# Mutational analysis of a three-helix minibinder against an S-layer homology domain protein

The target was an S-layer homology domain-containing protein from Paenibacillus, and the sequence shown may be one domain of it.

Target sequence: FSPNRQVTRSEFAEIVVLGLGLMRQDAPQNLFPDISDSAWFRSAVALANEFGIVRGYDNGNFYGNQEITREQGFAMVARAYRLIEPEAAISPDQMNAELERYSDAADVSNWAKEDVAQLIAAGIIQGNGPEVLSPKTTMTRAEVTALIARMLKVTNLIDQ

Starting binder, the first template: MKKFSKREKRRIILILRMMKELLKVLGMSPEEVVEIFREEFSPSEEDMFEFVVEYLERYVKEEEKQ

Predicted starting complex, target first:
Amino acid sequence: FSPNRQVTRSEFAEIVVLGLGLMRQDAPQNLFPDISDSAWFRSAVALANEFGIVRGYDNGNFYGNQEITREQGFAMVARAYRLIEPEAAISPDQMNAELERYSDAADVSNWAKEDVAQLIAAGIIQGNGPEVLSPKTTMTRAEVTALIARMLKVTNLIDQ
Amino acid sequence: MKKFSKREKRRIILILRMMKELLKVLGMSPEEVVEIFREEFSPSEEDMFEFVVEYLERYVKEEEKQ
Repeated sequence: FSPNRQVTRSEFAEIVVLGLGLMRQDAPQNLFPDISDSAWFRSAVALANEFGIVRGYDNGNFYGNQEITREQGFAMVARAYRLIEPEAAISPDQMNAELERYSDAADVSNWAKEDVAQLIAAGIIQGNGPEVLSPKTTMTRAEVTALIARMLKVTNLIDQ
Repeated sequence: MKKFSKREKRRIILILRMMKELLKVLGMSPEEVVEIFREEFSPSEEDMFEFVVEYLERYVKEEEKQ
């Protein structure tokens, strides 16, 4: 029994969807073959997918019980942040400039680079030290909490 | 929440909702969550944050009675 476990992909998605108040009574159809009808996270992942917060792997699976990597968590947060702060988009030149601040930026998967750069620009990512992103490492509960706190710190919630 | 603007009240509600999810989904203690959030928020937001902490403590006590 491990008291200091890493956070799973399904746990992260659940926190983001419910924490942002996106859950609704008529949950969409689950499109991931590896998520059972009885999975406790089924509705949250389906909603996260509908909102564009999560994507499956190339084989169509979600792998909800796998430990989430930092670049995966950054992508989910960036996508969620764009839903609540629509003017968060950045140009390709700004993306490159933000990523160049980090010595391990080349380790970020191509599909995550825009999302990661967006969070750097917003002040949401602080790295695992100066100039280090560590995109492939998994996230602890404390790291997920800090990332979410930083997103909430920069959120303006302008009246609609 | 009488001393906060409408925007500040919505922000407080969002923060509280998110903190509750971290407790519920990740099994974190209220103290762990509060300490991490306090380190990320500036001293200028201390009044708002103390209000958030008070409500979270009440929420946890209410859940323990069930």

Every structure and every outcome below was computed with a structure prediction model, and none has been confirmed by experiment.

1. The first mutant carried a single mutation in helix 1 of the binder, Glu21 to Ala. Affinity after Glu21 to Ala stood, by prediction, above that of the template. Glu21 had packed against the target's Ile15 and Leu18, and Ala21 kept both contacts. Elsewhere, binder Arg11 gained a hydrogen bond to the backbone of target Thr155, while the backbone hydrogen bond from Gly27 to target Arg141 was lost. A likely reason is that a small nonpolar side chain suits these two hydrophobic residues better than a charged one. Ala21 was carried forward into the template.

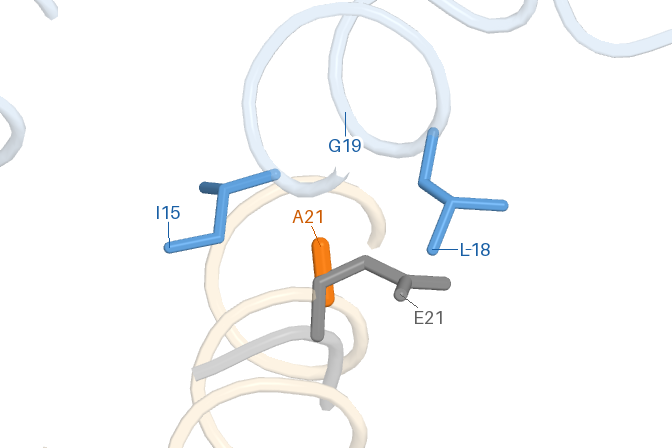
Close-up of Glu21 to Ala, with the old side chain in gray, the new one in orange, and target residues Ile15, Leu18 and Gly19 in blue. Here and below, any dashes link polar atoms that lie close in one sampled model; the text goes by what most predictions agree on, which may be fewer bonds.

2. The next mutant carried Ser44 to Lys, in the loop after helix 2. The predicted affinity class for Ser44 to Lys was unaltered. Neither Ser44 nor Lys44 held a lasting contact with the target. Elsewhere, binder Arg10 gained a salt bridge with target Asp159, and Arg7 lost its packing on Ile158. The simplest inference is that position 44 lies too far from the target for its side chain to matter much. The template stayed as it was.

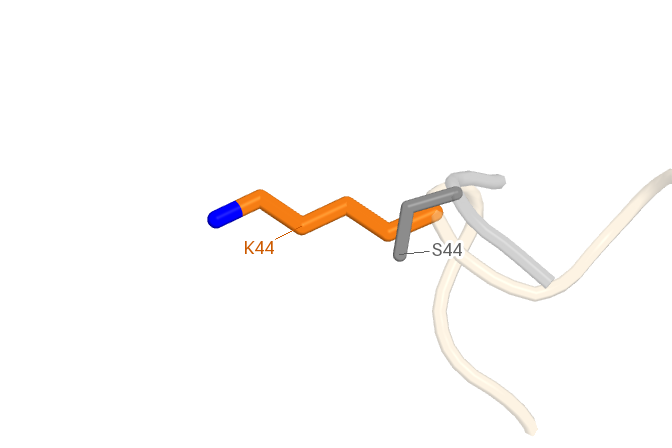
Close-up of Ser44 to Lys, with no target residue near enough to be drawn.

3. This mutant carried Val33 to Lys, in helix 2. Where Val33 to Lys was made, the binder's predicted affinity slipped a long way. Val33 had made only slight contact with target Thr145, and Lys33 made none that lasted. Three contacts disappeared elsewhere: Arg7 with Ile158, Leu26 with Glu11, and Met28 with Thr145. Leu22 gained one, with Ile148. The direct contact was too small to explain so large a drop, though a positive charge in place of a nonpolar side chain may have disturbed the surroundings. Val33 was retained.

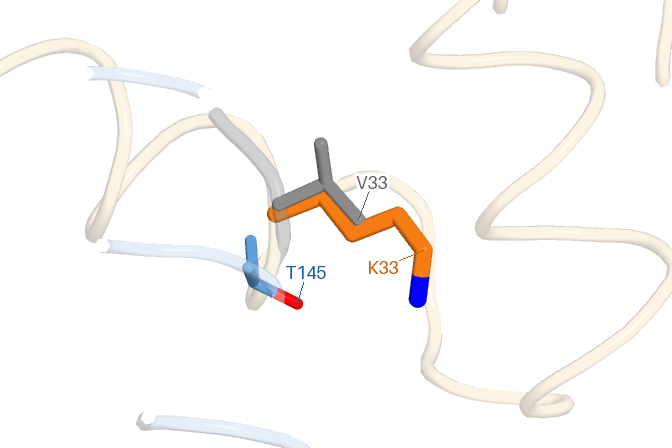
Close-up of Val33 to Lys beside target residue Thr145.

4. Here the mutation was Val25 to Ile, in helix 1. Affinity after Val25 to Ile stood, by prediction, about level with that of the template. Val25 had packed on the target's Glu11, Glu14 and Ile15; Ile25 kept all three and reached Leu18 as well. Arg7, elsewhere on the binder, lost its packing on Asn156. The two side chains are both nonpolar and differ little in size, which probably accounts for the small effect. The template kept Val25.

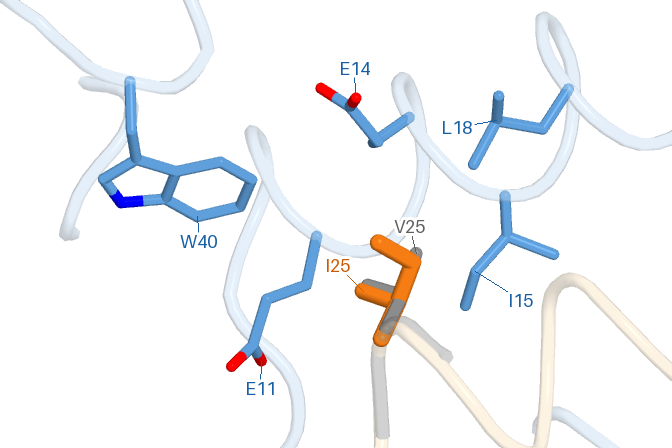
Close-up of Val25 to Ile among target residues Glu11, Glu14, Ile15, Leu18 and Trp40.

5. The mutation in this mutant was Glu32 to Val, near the start of helix 2. The predicted affinity class for Glu32 to Val was unaltered. Glu32 had touched target Arg141 only lightly, whereas Val32 packed on target Phe1. Arg10 also gained packing on Gln160. A nonpolar contact had thus replaced a weak one between opposite charges, and the two may have been worth about the same. Glu32 remained in the template.

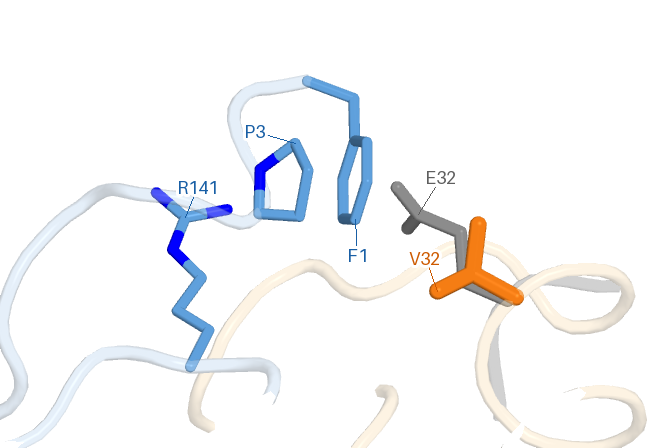
Close-up of Glu32 to Val near target residues Phe1, Pro3 and Arg141.

6. This mutant carried Leu22 to Ser, in helix 1. Where Leu22 to Ser was made, the binder's predicted affinity slipped a long way. Leu22 had packed on target Ile15 and Thr145, and Ser22 only grazed them. Three hydrogen bonds to the target's backbone also vanished, from Arg7 to Asn156, Arg10 to Leu157 and Arg11 to Thr155. Serine is smaller and polar, so it probably could not replace leucine's hydrophobic packing. The template kept Leu22.

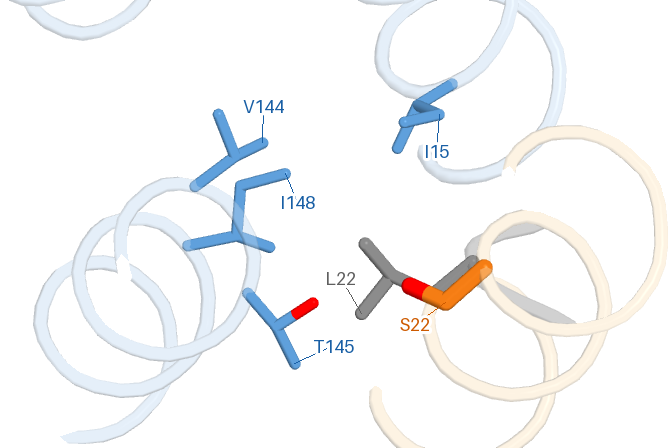
Close-up of Leu22 to Ser among target residues Ile15, Val144, Thr145 and Ile148.

7. Three mutations were made together: Ile15 to Leu and Met18 to Phe in helix 1, and Gly27 to Ile in the loop that follows it. Affinity after this triple change stood, by prediction, about level with that of the template. Leu15 kept the packing on target Leu152. Phe18 held Met18's contacts with Gly19, Leu20, Ile148 and Leu152 and added Ile15 and Met151. Ile27 packed on Phe1 and made a backbone hydrogen bond to Arg141. Against these gains, Arg10 and Arg11 lost hydrogen bonds to the backbone of Leu157 and Thr155. Gains and losses may have offset one another, but the separate effects could not be told apart. None of the three was carried forward.

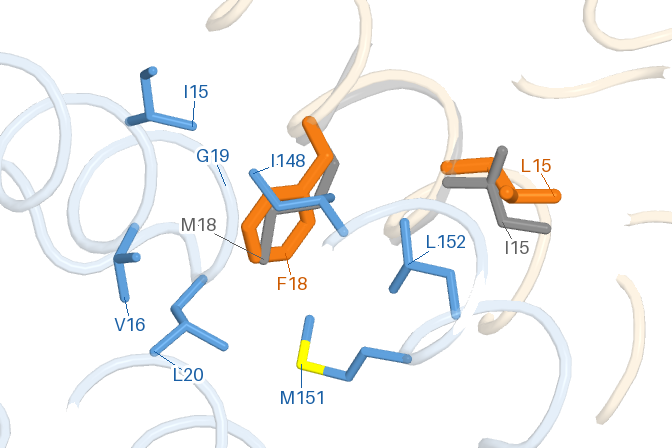
Close-up of Met18 to Phe and Ile15 to Leu among target residues Ile15, Val16, Gly19, Leu20, Ile148, Met151 and Leu152.

8. The mutation here was Phe41 to Asp, in helix 2. The predicted affinity class for Phe41 to Asp was compromised. Phe41 had packed on target Leu152 and Lys153, and Asp41 held no lasting contact. Arg7 lost its packing on Asn156 and Ile158, and Arg10 its hydrogen bond to the backbone of Leu157. Aspartate could in principle attract Lys153, but no such contact appeared, and the loss of hydrophobic packing is the likelier cause. Phe41 stayed in the template.

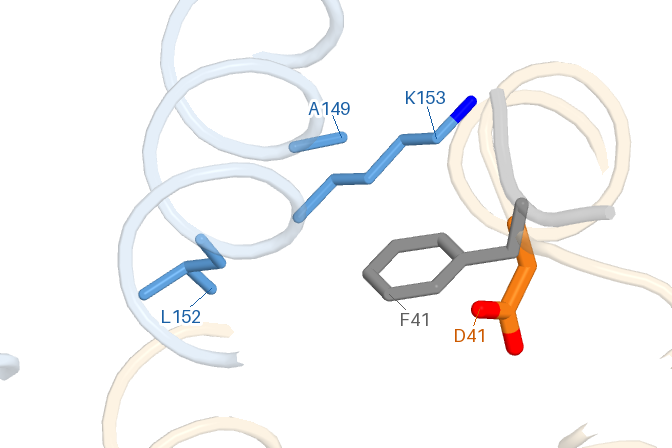
Close-up of Phe41 to Asp near target residues Ala149, Leu152 and Lys153.

9. This mutant carried Val33 to Ile, in helix 2. Where Val33 to Ile was made, the binder's predicted affinity was largely preserved. Both side chains touched target Thr145 only slightly. The one change elsewhere was the loss of Arg7's hydrogen bond to the backbone of Asn156. Taken with the lysine mutant, this suggests that position 33 tolerates a change of nonpolar side chain but not a positive charge. The template was unchanged.

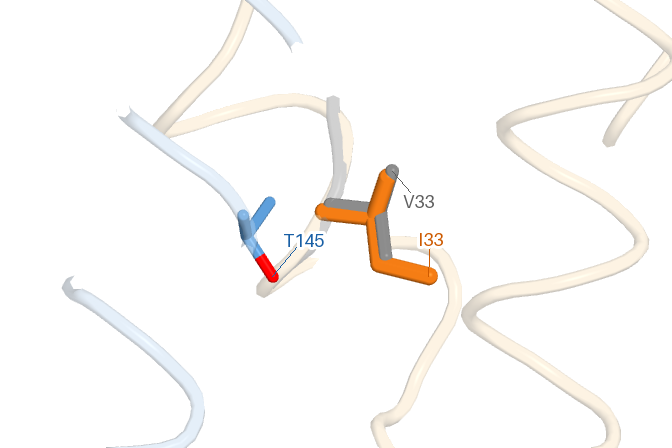
Close-up of Val33 to Ile beside target residue Thr145.

10. Three helix 1 mutations were combined: Arg10 to Gln, Ala21 to Met and Leu26 to Ile. Affinity after this triple change stood, by prediction, below that of the template. Gln10 lost Arg10's hydrogen bond to the backbone of target Leu157. Met21 still packed on Ile15 and Leu18, and Ile26 kept all of Leu26's contacts, including the backbone hydrogen bond to Arg141. Arg7 lost its contacts with Asn156 and Leu157. The missing Arg10 bond is a plausible cause, but the mutant did not isolate it. All three mutations were dropped.

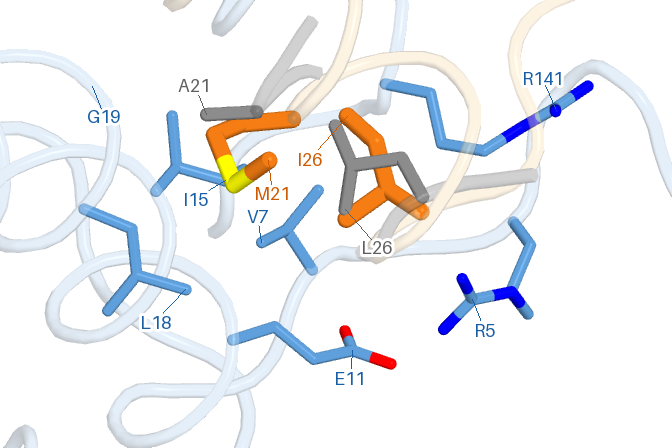
Close-up of Leu26 to Ile and Ala21 to Met among target residues Arg5, Val7, Glu11, Ile15, Leu18, Gly19 and Arg141.

11. The mutation in this mutant was Phe37 to Ser, in helix 2. The predicted affinity class for Phe37 to Ser was compromised. Phe37 had packed on target Thr145, Ala149 and Leu152; Ser37 touched the first two faintly and lost the third. New contacts elsewhere, including a salt bridge from Arg10 to Asp159, did not make up the difference. Loss of a large aromatic side chain from a mostly nonpolar patch is the probable reason. The template kept Phe37.

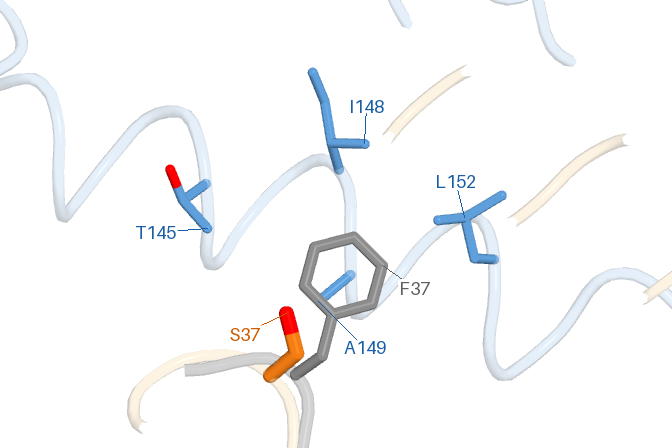
Close-up of Phe37 to Ser among target residues Thr145, Ile148, Ala149 and Leu152.

12. Three mutations were made together: Met18 to Phe in helix 1, Phe41 to Met in helix 2, and Ser44 to Thr in the loop after it. Where these three were made, the binder's predicted affinity climbed. Phe18 kept Met18's contacts and added target Ile15 and Met151. Met41 kept Leu152 and Lys153 and added Ala149, while Thr44 still made no lasting contact. Arg11 gained a hydrogen bond to Thr155. The broader hydrophobic packing at positions 18 and 41 may have helped, though their shares could not be separated. All three mutations entered the template.

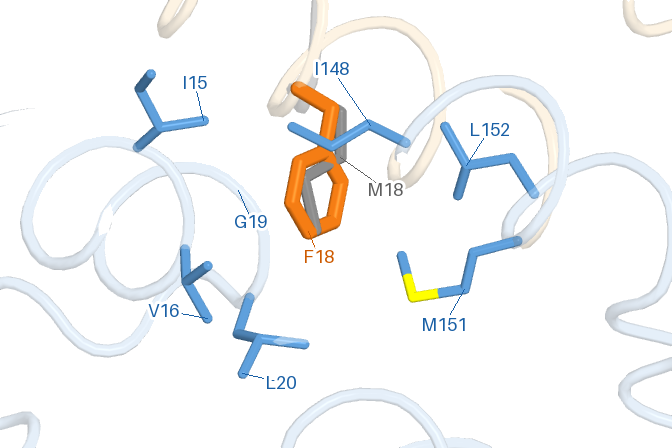
Close-up of Met18 to Phe among target residues Ile15, Val16, Gly19, Leu20, Ile148, Met151 and Leu152.

13. This mutant carried Thr44 to Lys, in the loop after helix 2. Affinity after Thr44 to Lys stood, by prediction, about level with that of the template. Neither side chain held a contact with the target, and no contact changed elsewhere. As with the earlier lysine at this position, distance from the target probably explains the small effect. Thr44 was retained.

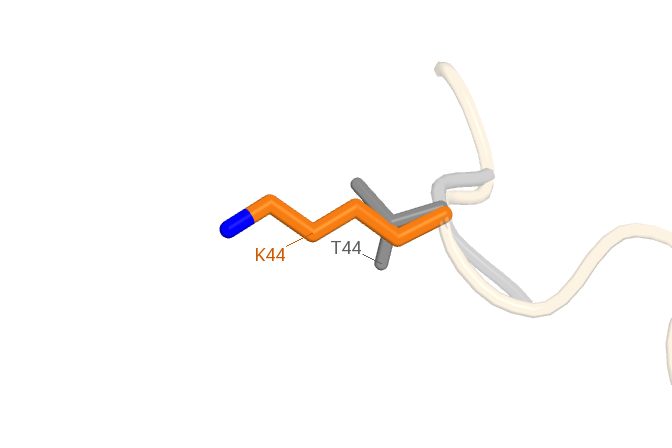
Close-up of Thr44 to Lys, with no target residue near enough to be drawn.

14. The mutation here was Phe49 to Ala, in helix 3. The predicted affinity class for Phe49 to Ala was severely compromised. Neither Phe49 nor Ala49 contacted the target, so direct contacts do not explain the result. Elsewhere, Arg10 lost its hydrogen bond to the backbone of Leu157, Arg11 its bond to Thr155, and Met41 its packing on Ala149. Phe49 may instead support the binder's own fold, since alanine is much smaller, but this was not tested. The template kept Phe49.

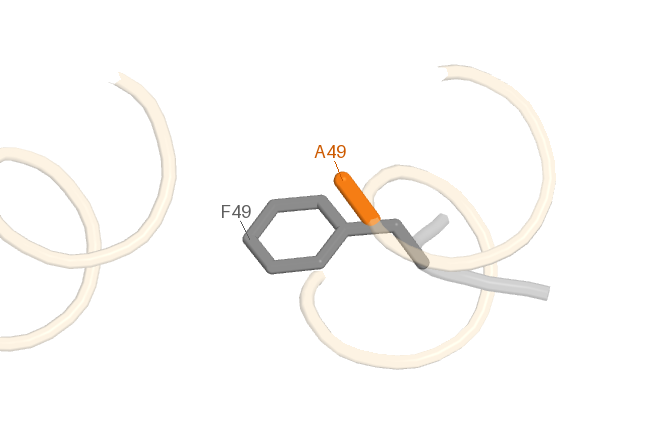
Close-up of Phe49 to Ala, with no target residue near enough to be drawn.

15. Three helix 1 mutations were combined: Arg11 to Phe, Val25 to Tyr and Leu26 to Phe. Where these three were made, the binder's predicted affinity slipped. Phe11 packed on target Leu152 and Asn156 but lost all of Arg11's hydrogen bonds, to Thr155 and to the backbone of Leu152 and Thr155. Tyr25 gained a hydrogen bond to Glu14 and packing on Leu18 and Trp40. Phe26 exchanged Glu11 for Val144. Phenylalanine's side chain cannot form arginine's hydrogen bonds, which may have outweighed the added aromatic contacts, though the three effects remained entangled. None was carried forward.

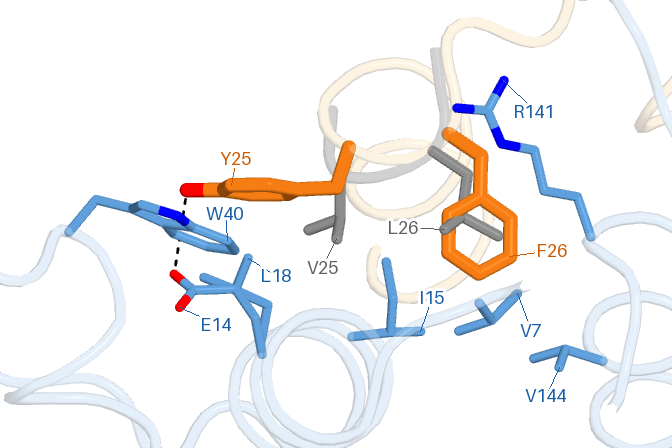
Close-up of Leu26 to Phe and Val25 to Tyr among target residues Val7, Glu14, Ile15, Leu18, Trp40, Arg141 and Val144.

16. Three mutations were made together: Arg17 to Gly and Ala21 to Tyr in helix 1, and Glu40 to Leu in helix 2. Affinity after this triple change stood, by prediction, far below that of the template. The model could not place the mutant on the target with confidence, so its new contacts cannot be read. In the template, Arg17 had bonded to the backbone of Gly19, Ala21 had packed on Ile15 and Leu18, and Glu40 had formed a salt bridge with Arg150. Leucine, being uncharged, could not keep that salt bridge, but the blame could not be assigned. The template was unchanged.

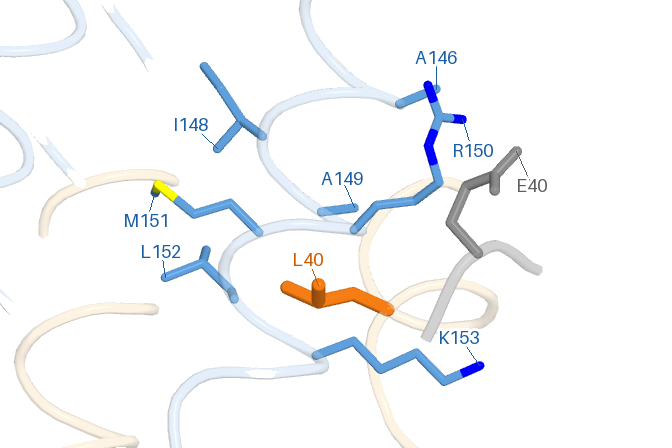
Close-up of Glu40 to Leu, with the mutant laid onto the earlier design's pose, near target residues Ala146, Ile148, Ala149, Arg150, Met151, Leu152 and Lys153.

17. Three helix 1 mutations were combined: Arg7 to Asn, Phe18 to Glu and Leu22 to Phe. The predicted affinity class for this triple change was severely compromised. Asn7 lost Arg7's packing on target Leu157 and Ile158. Glu18 kept Gly19, Ile148 and Leu152 but lost Ile15, Leu20 and Met151. Phe22 gained Val144 and Ile148. A negative charge among hydrophobic residues at position 18 is a likely contributor, but not an isolated one. All three mutations were dropped.

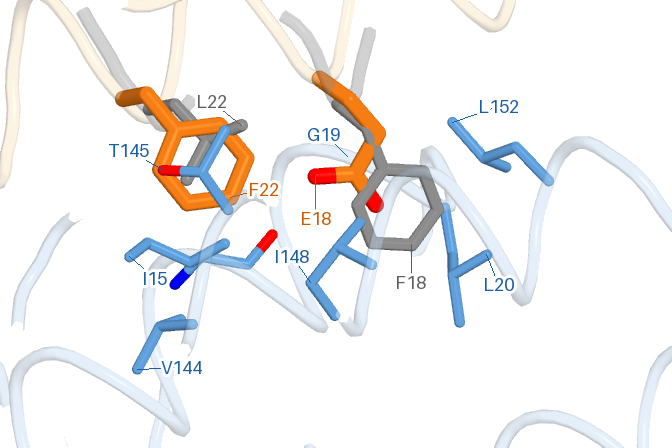
Close-up of Phe18 to Glu and Leu22 to Phe among target residues Ile15, Gly19, Leu20, Val144, Thr145, Ile148 and Leu152.

18. This mutant carried Arg17 to Gly alone, in helix 1. Where Arg17 to Gly was made, the binder's predicted affinity was largely preserved. Arg17 had packed on target Gly19 and Gly21 and bonded to the backbone of Gly19; Gly17 only brushed Leu18 and Gly19. Phe18 gained packing on Val16, which may have compensated in part. This loss alone therefore does not account for the collapse of the earlier triple mutant containing it. Arg17 stayed in the template.

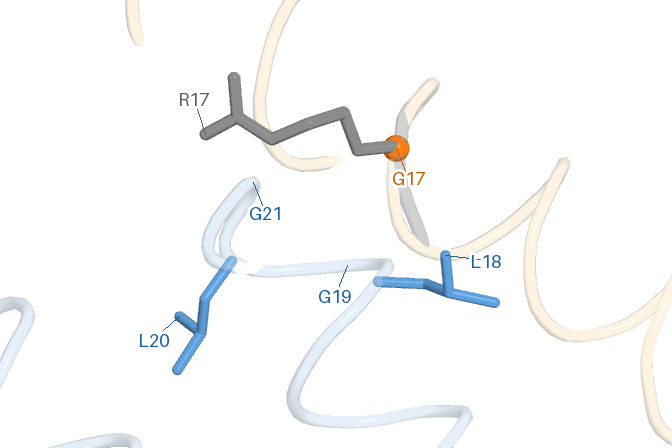
Close-up of Arg17 to Gly near target residues Leu18, Gly19, Leu20 and Gly21.

The overall best design was the template from mutant 12, which differed from the starting binder by Met18 to Phe, Glu21 to Ala, Phe41 to Met and Ser44 to Thr. It was predicted to bind better than the start; whether it binds at all is unknown.

Final binder: MKKFSKREKRRIILILRFMKALLKVLGMSPEEVVEIFREEMSPTEEDMFEFVVEYLERYVKEEEKQ

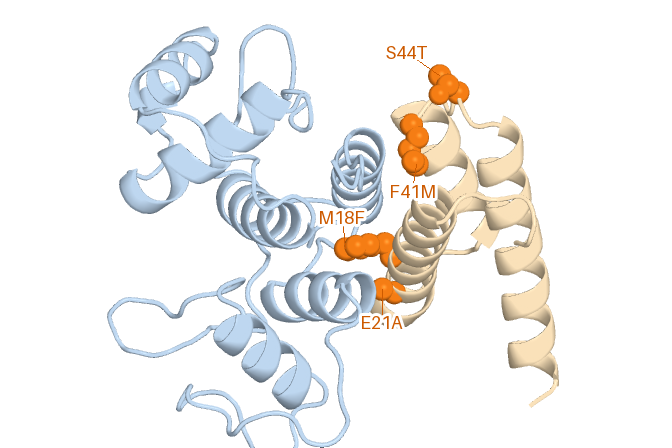
The whole final complex, with the target in pale blue, the binder in pale orange, and the side chains that differ from the start as orange spheres.

**What this target wants from a binder**

The predictions favored a nonpolar face on helices 1 and 2, set against the target's Ile15, Leu18, Leu20, Thr145, Ile148, Ala149 and Leu152. Leucine at 22 and phenylalanine at 37 were each clearly preferred to serine. Position 41 favored a large nonpolar side chain over aspartate, and methionine served there within a successful combination. Position 18 accepted methionine or phenylalanine, while glutamate appeared only in a failed combination. Alanine was preferred to glutamate at 21, and larger side chains there occurred only in losing groups. Positions 25 and 33 accepted valine or isoleucine, but lysine at 33 was costly.

Around this face, Arg10 and Arg11 supplied hydrogen bonds to the target's 152 to 157 stretch, and Glu40 a salt bridge to Arg150. Keeping them is prudent, although each was replaced only alongside other mutations. Arg17 appeared dispensable on its own, and position 44 was permissive.

The changes to avoid, on this evidence, are charged or small polar side chains within the nonpolar face. Phe49 also deserves to be kept, even though it never touches the target and the reason for its importance remains uncertain.